# Reading an Interface One Residue at a Time: A Minibinder Against a Nucleotidyltransferase Domain

The target is a nucleotidyltransferase domain-containing protein from Azohydromonas. Enzymes of this broad family transfer nucleotide groups onto other molecules. The binder is a minibinder of 63 residues, built mainly from two helices joined by a short connection.

Target sequence: MKADVSPLPALALGPAEWDIVRAILARLVPDRPVWAFGSRATGRCKPWSDLDLAVGGTQRLPSALHAELCEAFAESDLPFKVDVLDWSSADASFKALVGPQRVLVQGGRA

Starting design: HHHMTGEERRRREERRRRKMMIAFIKSIGETIEAILESGLASGEIRRRLEELEEFLEEIARAL

Predicted structure:
């Protein structure tokens, strides 16, 4: 059972919402690991809560690609806002706070 | 090449309106949560605020 585990229970996403998130990430950043963090990752969320995503990888996320991700989520049928963070650009104190609570959404190629 | 039909334009506008309504509901809900976490409300006032938050959740789910 590889790559079949869905993050749905951990993030309070319905199946249709998860399908939208998965499709956008696979299209734009298929080789990068992506985690959720924030209120949805900790289970303290509401229907209106943002989805906070951290995009990983060995290199920074190019500004154009970051903008494409934001636009794709904004144009989608998701009712809530999706915030995209370049994990490589986050400072050490933020990573120390957020790292233990983040939930894997997409495995990358490293 | 790029042509947006009247139907596509209507669907895009509907999505934008729905997202804007969710953003307003979020602002109200966050304010209620701040009051509840502050300890300023107790007893009946606290219960009524909790009921209002549940109602907002129902509205958001219906959008």
């Amino acid at each position: 059972m590889k790559a079949d585990v869905s993050p749905l229970p951990a993030l309070a996403l319905g199946p249709a919402e998860w399908d939208i998130v998965r499709a956008i990430l696979a299209r734009l950043v298929p080789d990068r690991p992506v985690w959720a963090f924030g209120s949805r990752a900790t289970g303290r969320c509401k229907p209106w809560s943002d989805l906070d995503l951290a995009v990983g990888g060995t290199q920074r996320l190019p500004s154009a690609l970051h903008a494409e991700l934001c636009e794709a989520f904004a144009e989608s049928d998701l009712p809530f806002k999706v915030d995209v963070l370049d994990w490589s650009s986050a400072d050490a104190s933020f990573k120390a706070l957020v790292g233990p609570q983040r939930v894997l959404v997409q495995g990358g190629r490293a | 090449h790029h042509h947006m039909t009247g139907e596509e334009r209507r669907r895009r506008e509907e999505r934008r309106r729905r997202k804007m309504m969710i953003a307003f509901i979020k602002s109200i809900g966050e304010t209620i949560e701040a009051i509840l976490e502050s300890g300023l409300a107790s007893g009946e006032i606290r219960r009524r605020l909790e009921e209002l938050e549940e109602f907002l959740e129902e509205i958001a789910r219906a959008l």

The first helix opens with a run of arginines and then turns more nonpolar. The second is rich in glutamate. How the starting design sits on the target is unclear, because the modelling does not settle on one trustworthy arrangement, so none of its contacts can be described with confidence. Everything said here about structure and binding is computed, and nothing has been measured.

Each step makes one change to the best design so far. The change is kept only if the prediction favors it. Before reading each outcome, try to guess it from the chemistry.

## 1. Leucine in place of Glu33

Glu33 lies in the binder's first helix. With no reliable arrangement for the starting design, its contacts are unknown. The change swaps a negatively charged side chain for a nonpolar one.

Should leucine replace Glu33, predicted recognition of the target will improve by a large margin. The change is kept. The model now settles into a clear arrangement, with the binder's Leu33 resting against the target's Lys46. A likely reason is that leucine can lie against the nonpolar part of lysine's long side chain.

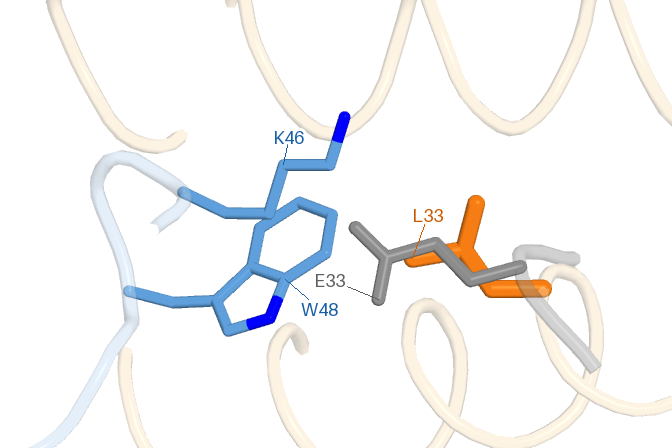
Close-up of leucine in place of Glu33, with the old side chain in gray, the new one in orange and the target's Lys46 and Trp48 in blue. Throughout, dashed lines are the polar contacts of just the one model drawn; the text follows the consensus of the predictions, so the two can differ.

## 2. Phenylalanine in place of Ala60

Ala60 sits in the binder's second helix, where it makes only slight contact with the target's Pro47 and Trp48. Phenylalanine brings a large aromatic ring to that spot.

The binder bearing phenylalanine at position 60 is predicted to stick to the target far worse than the best design so far, so alanine stays. The model no longer gives a dependable arrangement, and no new contacts can be read. Perhaps the ring is simply too big for the space beside Pro47 and Trp48.

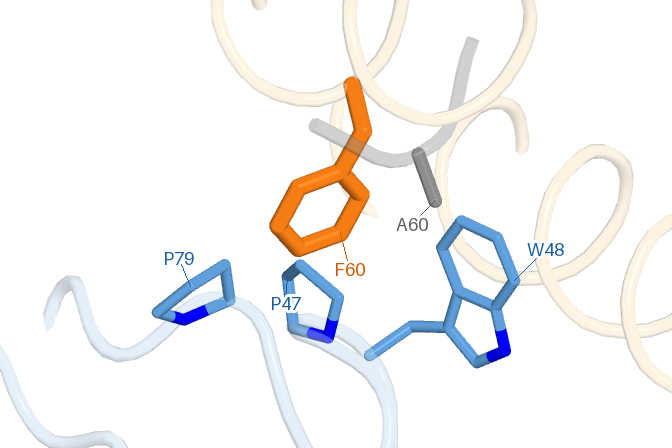
Close-up of phenylalanine in place of Ala60, with the target's Pro47, Trp48 and Pro79.

## 3. Serine in place of Ala62

Ala62 is near the end of the second helix and has no lasting contact with the target. Serine is similar in size but adds a polar hydroxyl group.

Entry for serine in place of Ala62; relative to the best design so far, predicted binding persists about unchanged. The change is not carried forward. Ser62 also finds no steady partner. Elsewhere, the binder's Glu57 loses its packing against the target's Lys46, with no clear effect on the prediction. A small change away from the contact surface would be expected to matter little.

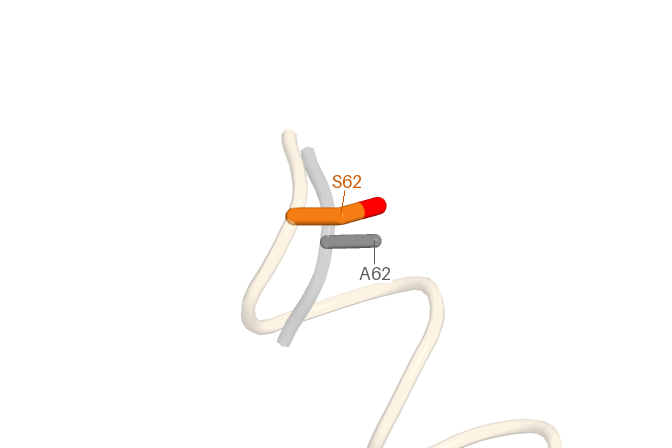
Close-up of serine in place of Ala62, where no target residue is near enough to be drawn.

## 4. Arginine in place of Glu53

Glu53, in the second helix, forms a salt bridge with the target's Lys46 and also lies against Trp48. Arginine reverses its charge.

Arginine in place of Glu53 / the target: strongly unfavorable, by prediction. Glutamate stays. The variant has no arrangement reliable enough to show what Arg53 touches. The likely problem is that a positive side chain cannot form the salt bridge with Lys46 and may be repelled by it.

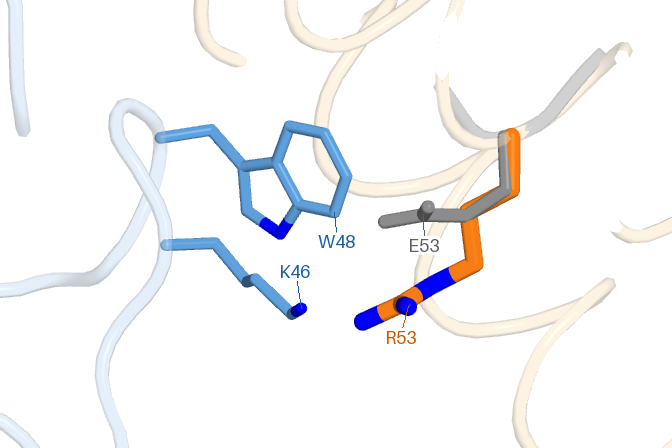
Close-up of arginine in place of Glu53, laid onto the earlier design's pose, with the target's Lys46 and Trp48.

## 5. Aspartate in place of Glu58

Glu58 belongs to the second helix but has no stable contact with the target. Aspartate keeps the negative charge on a shorter side chain.

Mutant: aspartate in place of Glu58; predicted classification: roughly affinity-neutral. The best design so far remains as it was. Asp58 makes no steady contact either. With the charge preserved and no target residue engaged, there is little reason to expect a shift.

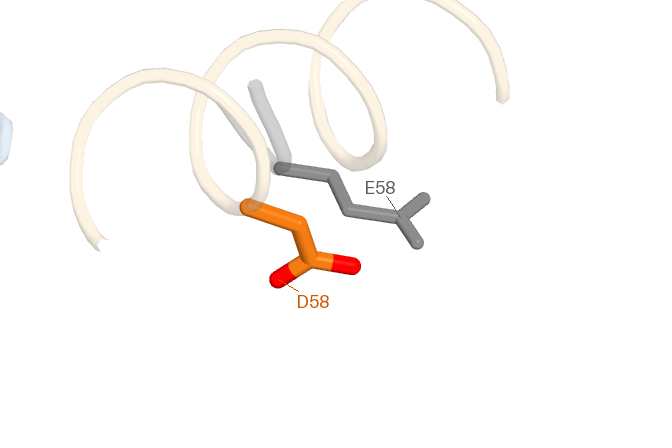
Close-up of aspartate in place of Glu58, where no target residue is near enough to be drawn.

## 6. Lysine in place of Glu30

Glu30 is in the first helix and only grazes the target's Trp48. Lysine replaces its negative charge with a positive one.

For binding to the target, lysine in place of Glu30 is predicted to be strongly detrimental. The change is dropped. The variant's placement on the target is too uncertain for its contacts to be read. So light a contact with Trp48 does not explain so large a loss, though the charge reversal may contribute.

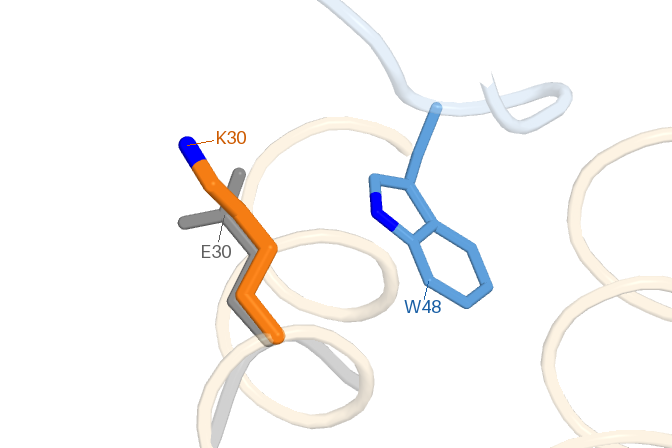
Close-up of lysine in place of Glu30, laid onto the earlier design's pose, with the target's Trp48.

## 7. Methionine in place of Glu53

This step returns to Glu53, which still bridges to the target's Lys46 and rests on Trp48. Methionine removes the charge but keeps a long side chain.

Should methionine replace Glu53, predicted recognition of the target will deteriorate, so glutamate remains. Met53 still covers Trp48, and the binder's Ala60 now packs against Pro47. The salt bridge to Lys46 is gone, however, and its loss probably outweighs what is gained.

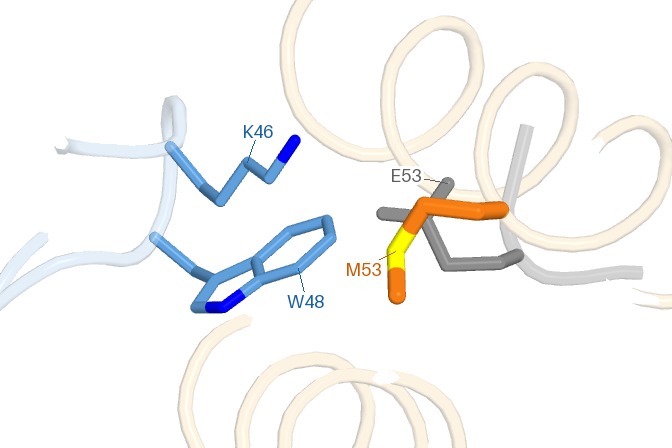
Close-up of methionine in place of Glu53, with the target's Lys46 and Trp48.

## 8. Tryptophan in place of Arg61

Arg61, near the end of the second helix, lies against the target's Pro47. Tryptophan exchanges a flexible, charged side chain for a bulky aromatic one.

The binder bearing tryptophan at position 61 is predicted to stick to the target worse than the best design so far. Arginine is retained. The modelled placement becomes unreliable, so it is unclear whether Trp61 reaches Pro47 at all. The rigid ring system may fit less easily here than arginine's flexible chain.

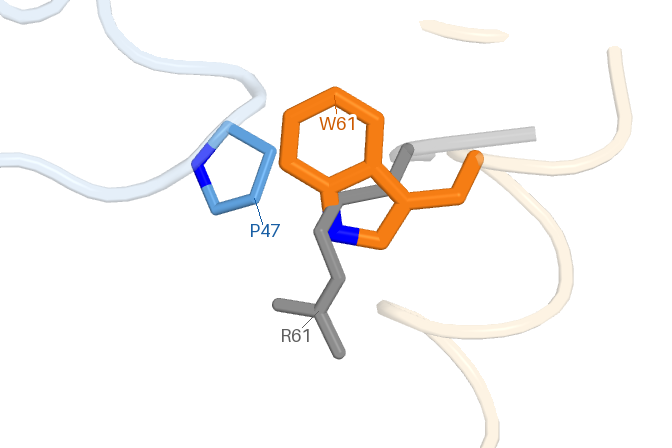
Close-up of tryptophan in place of Arg61, laid onto the earlier design's pose, with the target's Pro47.

## 9. Methionine in place of Ile22

Ile22 sits in the first helix, in contact with the target's Trp48 and Pro79. Methionine is also nonpolar, but longer and unbranched.

Entry for methionine in place of Ile22; relative to the best design so far, predicted binding improves greatly. The change is carried forward alongside Leu33. Met22 keeps both contacts and adds the target's Phe80. The binder's Lys19 now packs against Ala74 and its Ala60 against Pro47, while Glu57 gives up its packing against Lys46. Methionine's longer, more flexible chain probably helps it reach more of this nonpolar surface.

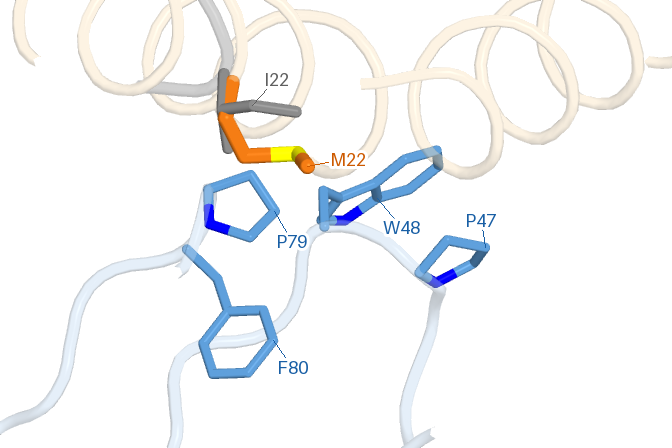
Close-up of methionine in place of Ile22, with the target's Pro47, Trp48, Pro79 and Phe80.

## 10. Valine in place of Ile25

Ile25 lies close to Met22 along the first helix and rests on the target's Trp48. Valine is nonpolar too, but slightly smaller.

Valine in place of Ile25 / the target: no appreciable effect, by prediction. Isoleucine stays. Val25 keeps the contact with Trp48, which suggests that a somewhat smaller nonpolar side chain can do the same job.

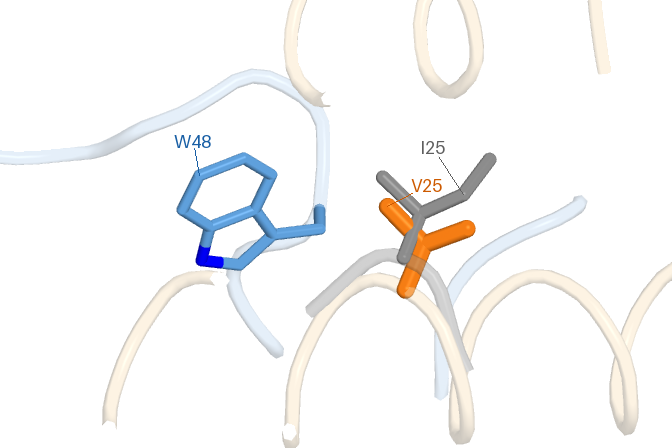
Close-up of valine in place of Ile25, with the target's Trp48.

## 11. Tyrosine in place of Ala60

In the best design so far, Ala60 packs against both Pro47 and Trp48 of the target. Tyrosine offers a large ring and a hydroxyl group.

Mutant: tyrosine in place of Ala60; predicted classification: strongly affinity-reducing. Alanine is kept. Tyr60 actually gains contacts: it touches Pro47, Trp48 and Pro79, and its side chain hydrogen-bonds to the backbone of Pro79. Yet the binder's Met22 loses Trp48, and Lys19 trades its packing against Ala74 and Pro79 for a hydrogen bond to Ala74's backbone. The bulky ring may be displacing neighbors that matter more.

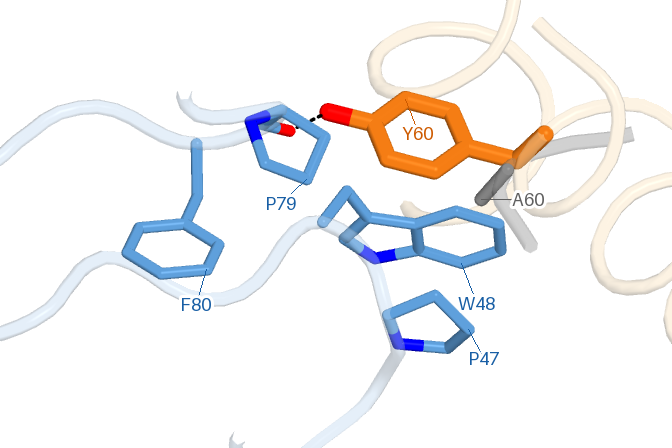
Close-up of tyrosine in place of Ala60, with the target's Pro47, Trp48, Pro79 and Phe80.

## 12. Methionine in place of Gly29

Gly29, in the first helix, has no side chain and makes only a passing contact with the target's Trp48. Methionine would fill that space with a long nonpolar chain.

For binding to the target, methionine in place of Gly29 is predicted to be strongly detrimental, and glycine stays. The model loses its clear placement, leaving no contacts to interpret. One plausible reason is that there is no room for a large side chain this close to Trp48.

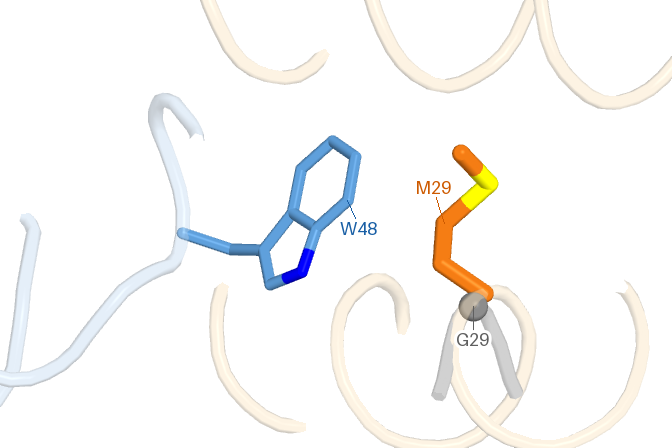
Close-up of methionine in place of Gly29, with the target's Trp48.

## 13. Lysine in place of Glu53

Glu53 still holds its salt bridge to the target's Lys46 and its contact with Trp48. Lysine reverses the charge, as arginine did earlier, but now Met22 is in the background.

Should lysine replace Glu53, predicted recognition of the target will continue about unaltered. The change is not adopted. Lys53 places a positive charge near the positive Lys46, while the binder's Glu30 gains a hydrogen bond to Trp48. That new bond may offset the lost salt bridge.

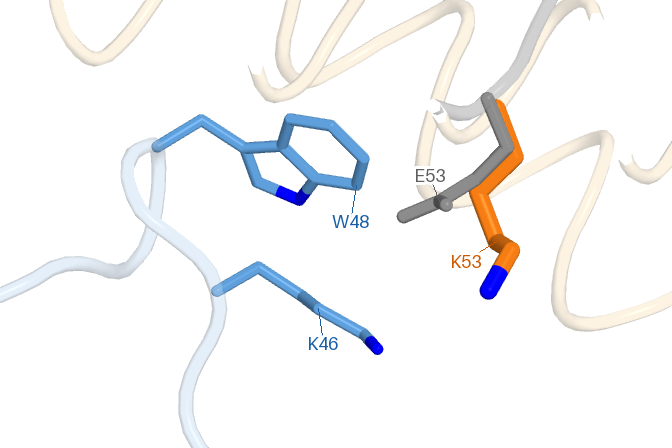
Close-up of lysine in place of Glu53, with the target's Lys46 and Trp48.

## 14. Phenylalanine in place of Met22

Met22 touches the target's Trp48, Pro79 and Phe80. Phenylalanine remains nonpolar but swaps a flexible chain for a rigid ring.

The binder bearing phenylalanine at position 22 is predicted to stick to the target far worse than the best design so far. Methionine remains. Phe22 keeps all three contacts and adds Pro47, but the binder's Ala60 loses both Pro47 and Trp48, and Lys19 loses Pro79. The ring probably crowds out its neighbors.

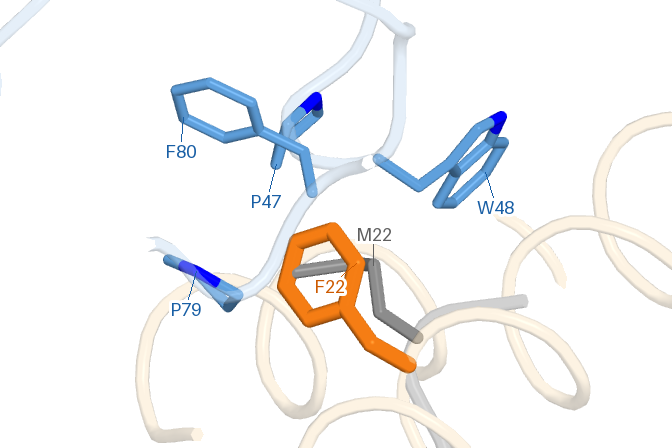
Close-up of phenylalanine in place of Met22, with the target's Pro47, Trp48, Pro79 and Phe80.

## 15. Arginine in place of Met22

The same Met22, with its contacts to Trp48, Pro79 and Phe80, is now exchanged for arginine, which is long and flexible but charged.

Entry for arginine in place of Met22; relative to the best design so far, predicted binding deteriorates sharply. The change is rejected. No trustworthy arrangement emerges, so Arg22's contacts remain unknown. A positive charge is likely a poor match for such a nonpolar part of the target.

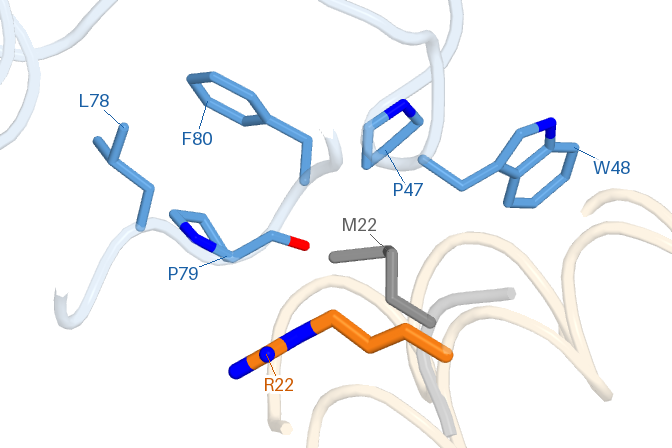
Close-up of arginine in place of Met22, with the target's Pro47, Trp48, Leu78, Pro79 and Phe80.

## 16. Arginine in place of Glu53, with Met22 present

This change was tried before Met22 arrived. Glu53 has the same partners as then: a salt bridge to the target's Lys46 and packing against Trp48.

Arginine in place of Glu53 / the target: about no effect this time, by prediction. Glutamate stays. Arg53 sits near the like-charged Lys46, and the binder's Glu30 again gains a hydrogen bond to Trp48. As with lysine, that bond may compensate for the lost salt bridge.

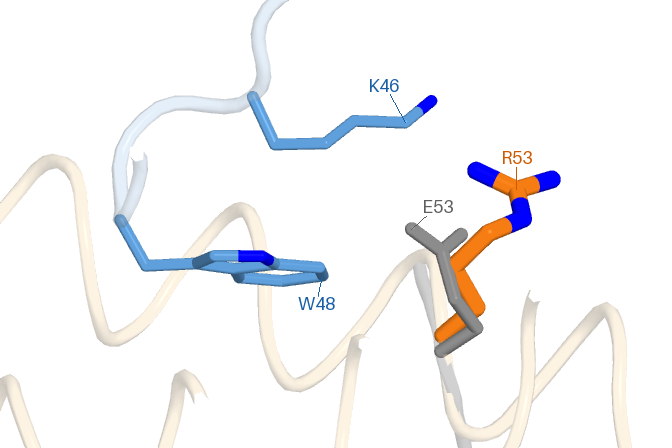
Close-up of arginine in place of Glu53 in the design carrying Met22, with the target's Lys46 and Trp48.

## 17. Isoleucine in place of Ala60

Ala60 again packs against the target's Pro47 and Trp48. Isoleucine is nonpolar and smaller than the aromatic residues tried here, but larger than alanine.

Mutant: isoleucine in place of Ala60; predicted classification: strongly affinity-reducing. Alanine is kept. The model offers no dependable placement, so Ile60's contacts cannot be read. Like the two aromatic changes, this one suggests that added bulk is the difficulty.

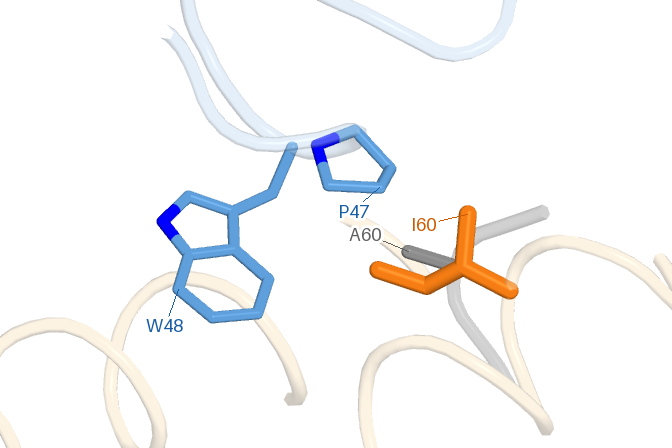
Close-up of isoleucine in place of Ala60, with the target's Pro47 and Trp48.

## The final design

The best design overall carries two changes from the start, leucine at position 33 and methionine at position 22. Its predicted binding is far better than the starting design's, and its modelled arrangement is clear.

Final design: HHHMTGEERRRREERRRRKMMMAFIKSIGETILAILESGLASGEIRRRLEELEEFLEEIARAL

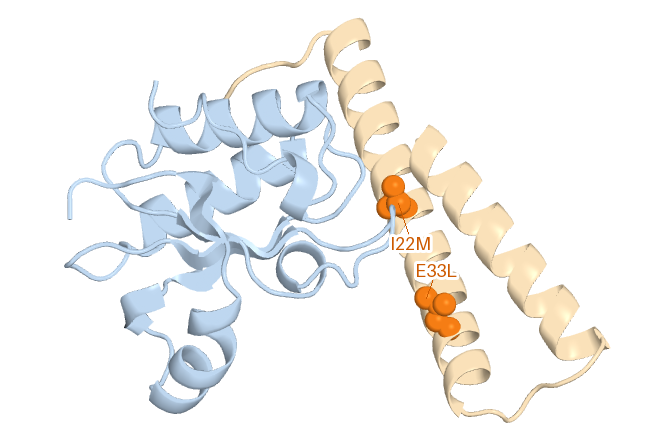
The whole final complex, with the target in pale blue, the binder in pale orange and the side chains that differ from the start as orange spheres.

## What this target wants from a binder

The predictions favor a nonpolar center framed by charged contacts. At the center are the target's Pro47, Trp48, Pro79 and Phe80. Position 22 of the binder does best with a long, flexible, nonpolar side chain: methionine outranks isoleucine, while phenylalanine and arginine are predicted to be much worse. Position 25 accepts isoleucine or valine against Trp48, and leucine at position 33 covers Lys46 and Trp48.

Small residues matter where the helices run close to the target. Position 60 favors alanine over all three larger residues tried, and position 29 favors glycine over methionine. New contacts alone are a poor guide, since tyrosine at 60 and phenylalanine at 22 both gained some while disturbing their neighbors.

Around the target's Lys46, negative charge looks useful. Glu53 and Glu57 both form salt bridges with it in the final model. The lesson at position 53 is conditional, though: losing the glutamate hurt before Met22 was present, yet lysine and arginine were tolerated afterward. Glu30 is best left alone, although its contacts do not explain why, and Arg61 is preferred to tryptophan beside Pro47.

At the other edge, Arg12 forms a salt bridge with the target's Glu75, while Arg15, Arg18 and Lys19 hydrogen-bond to the target's backbone between Glu75 and Leu78. These positions were never varied, so their importance is inferred from the model alone. Positions 58 and 62 touch nothing steadily and tolerated the mild changes tried there.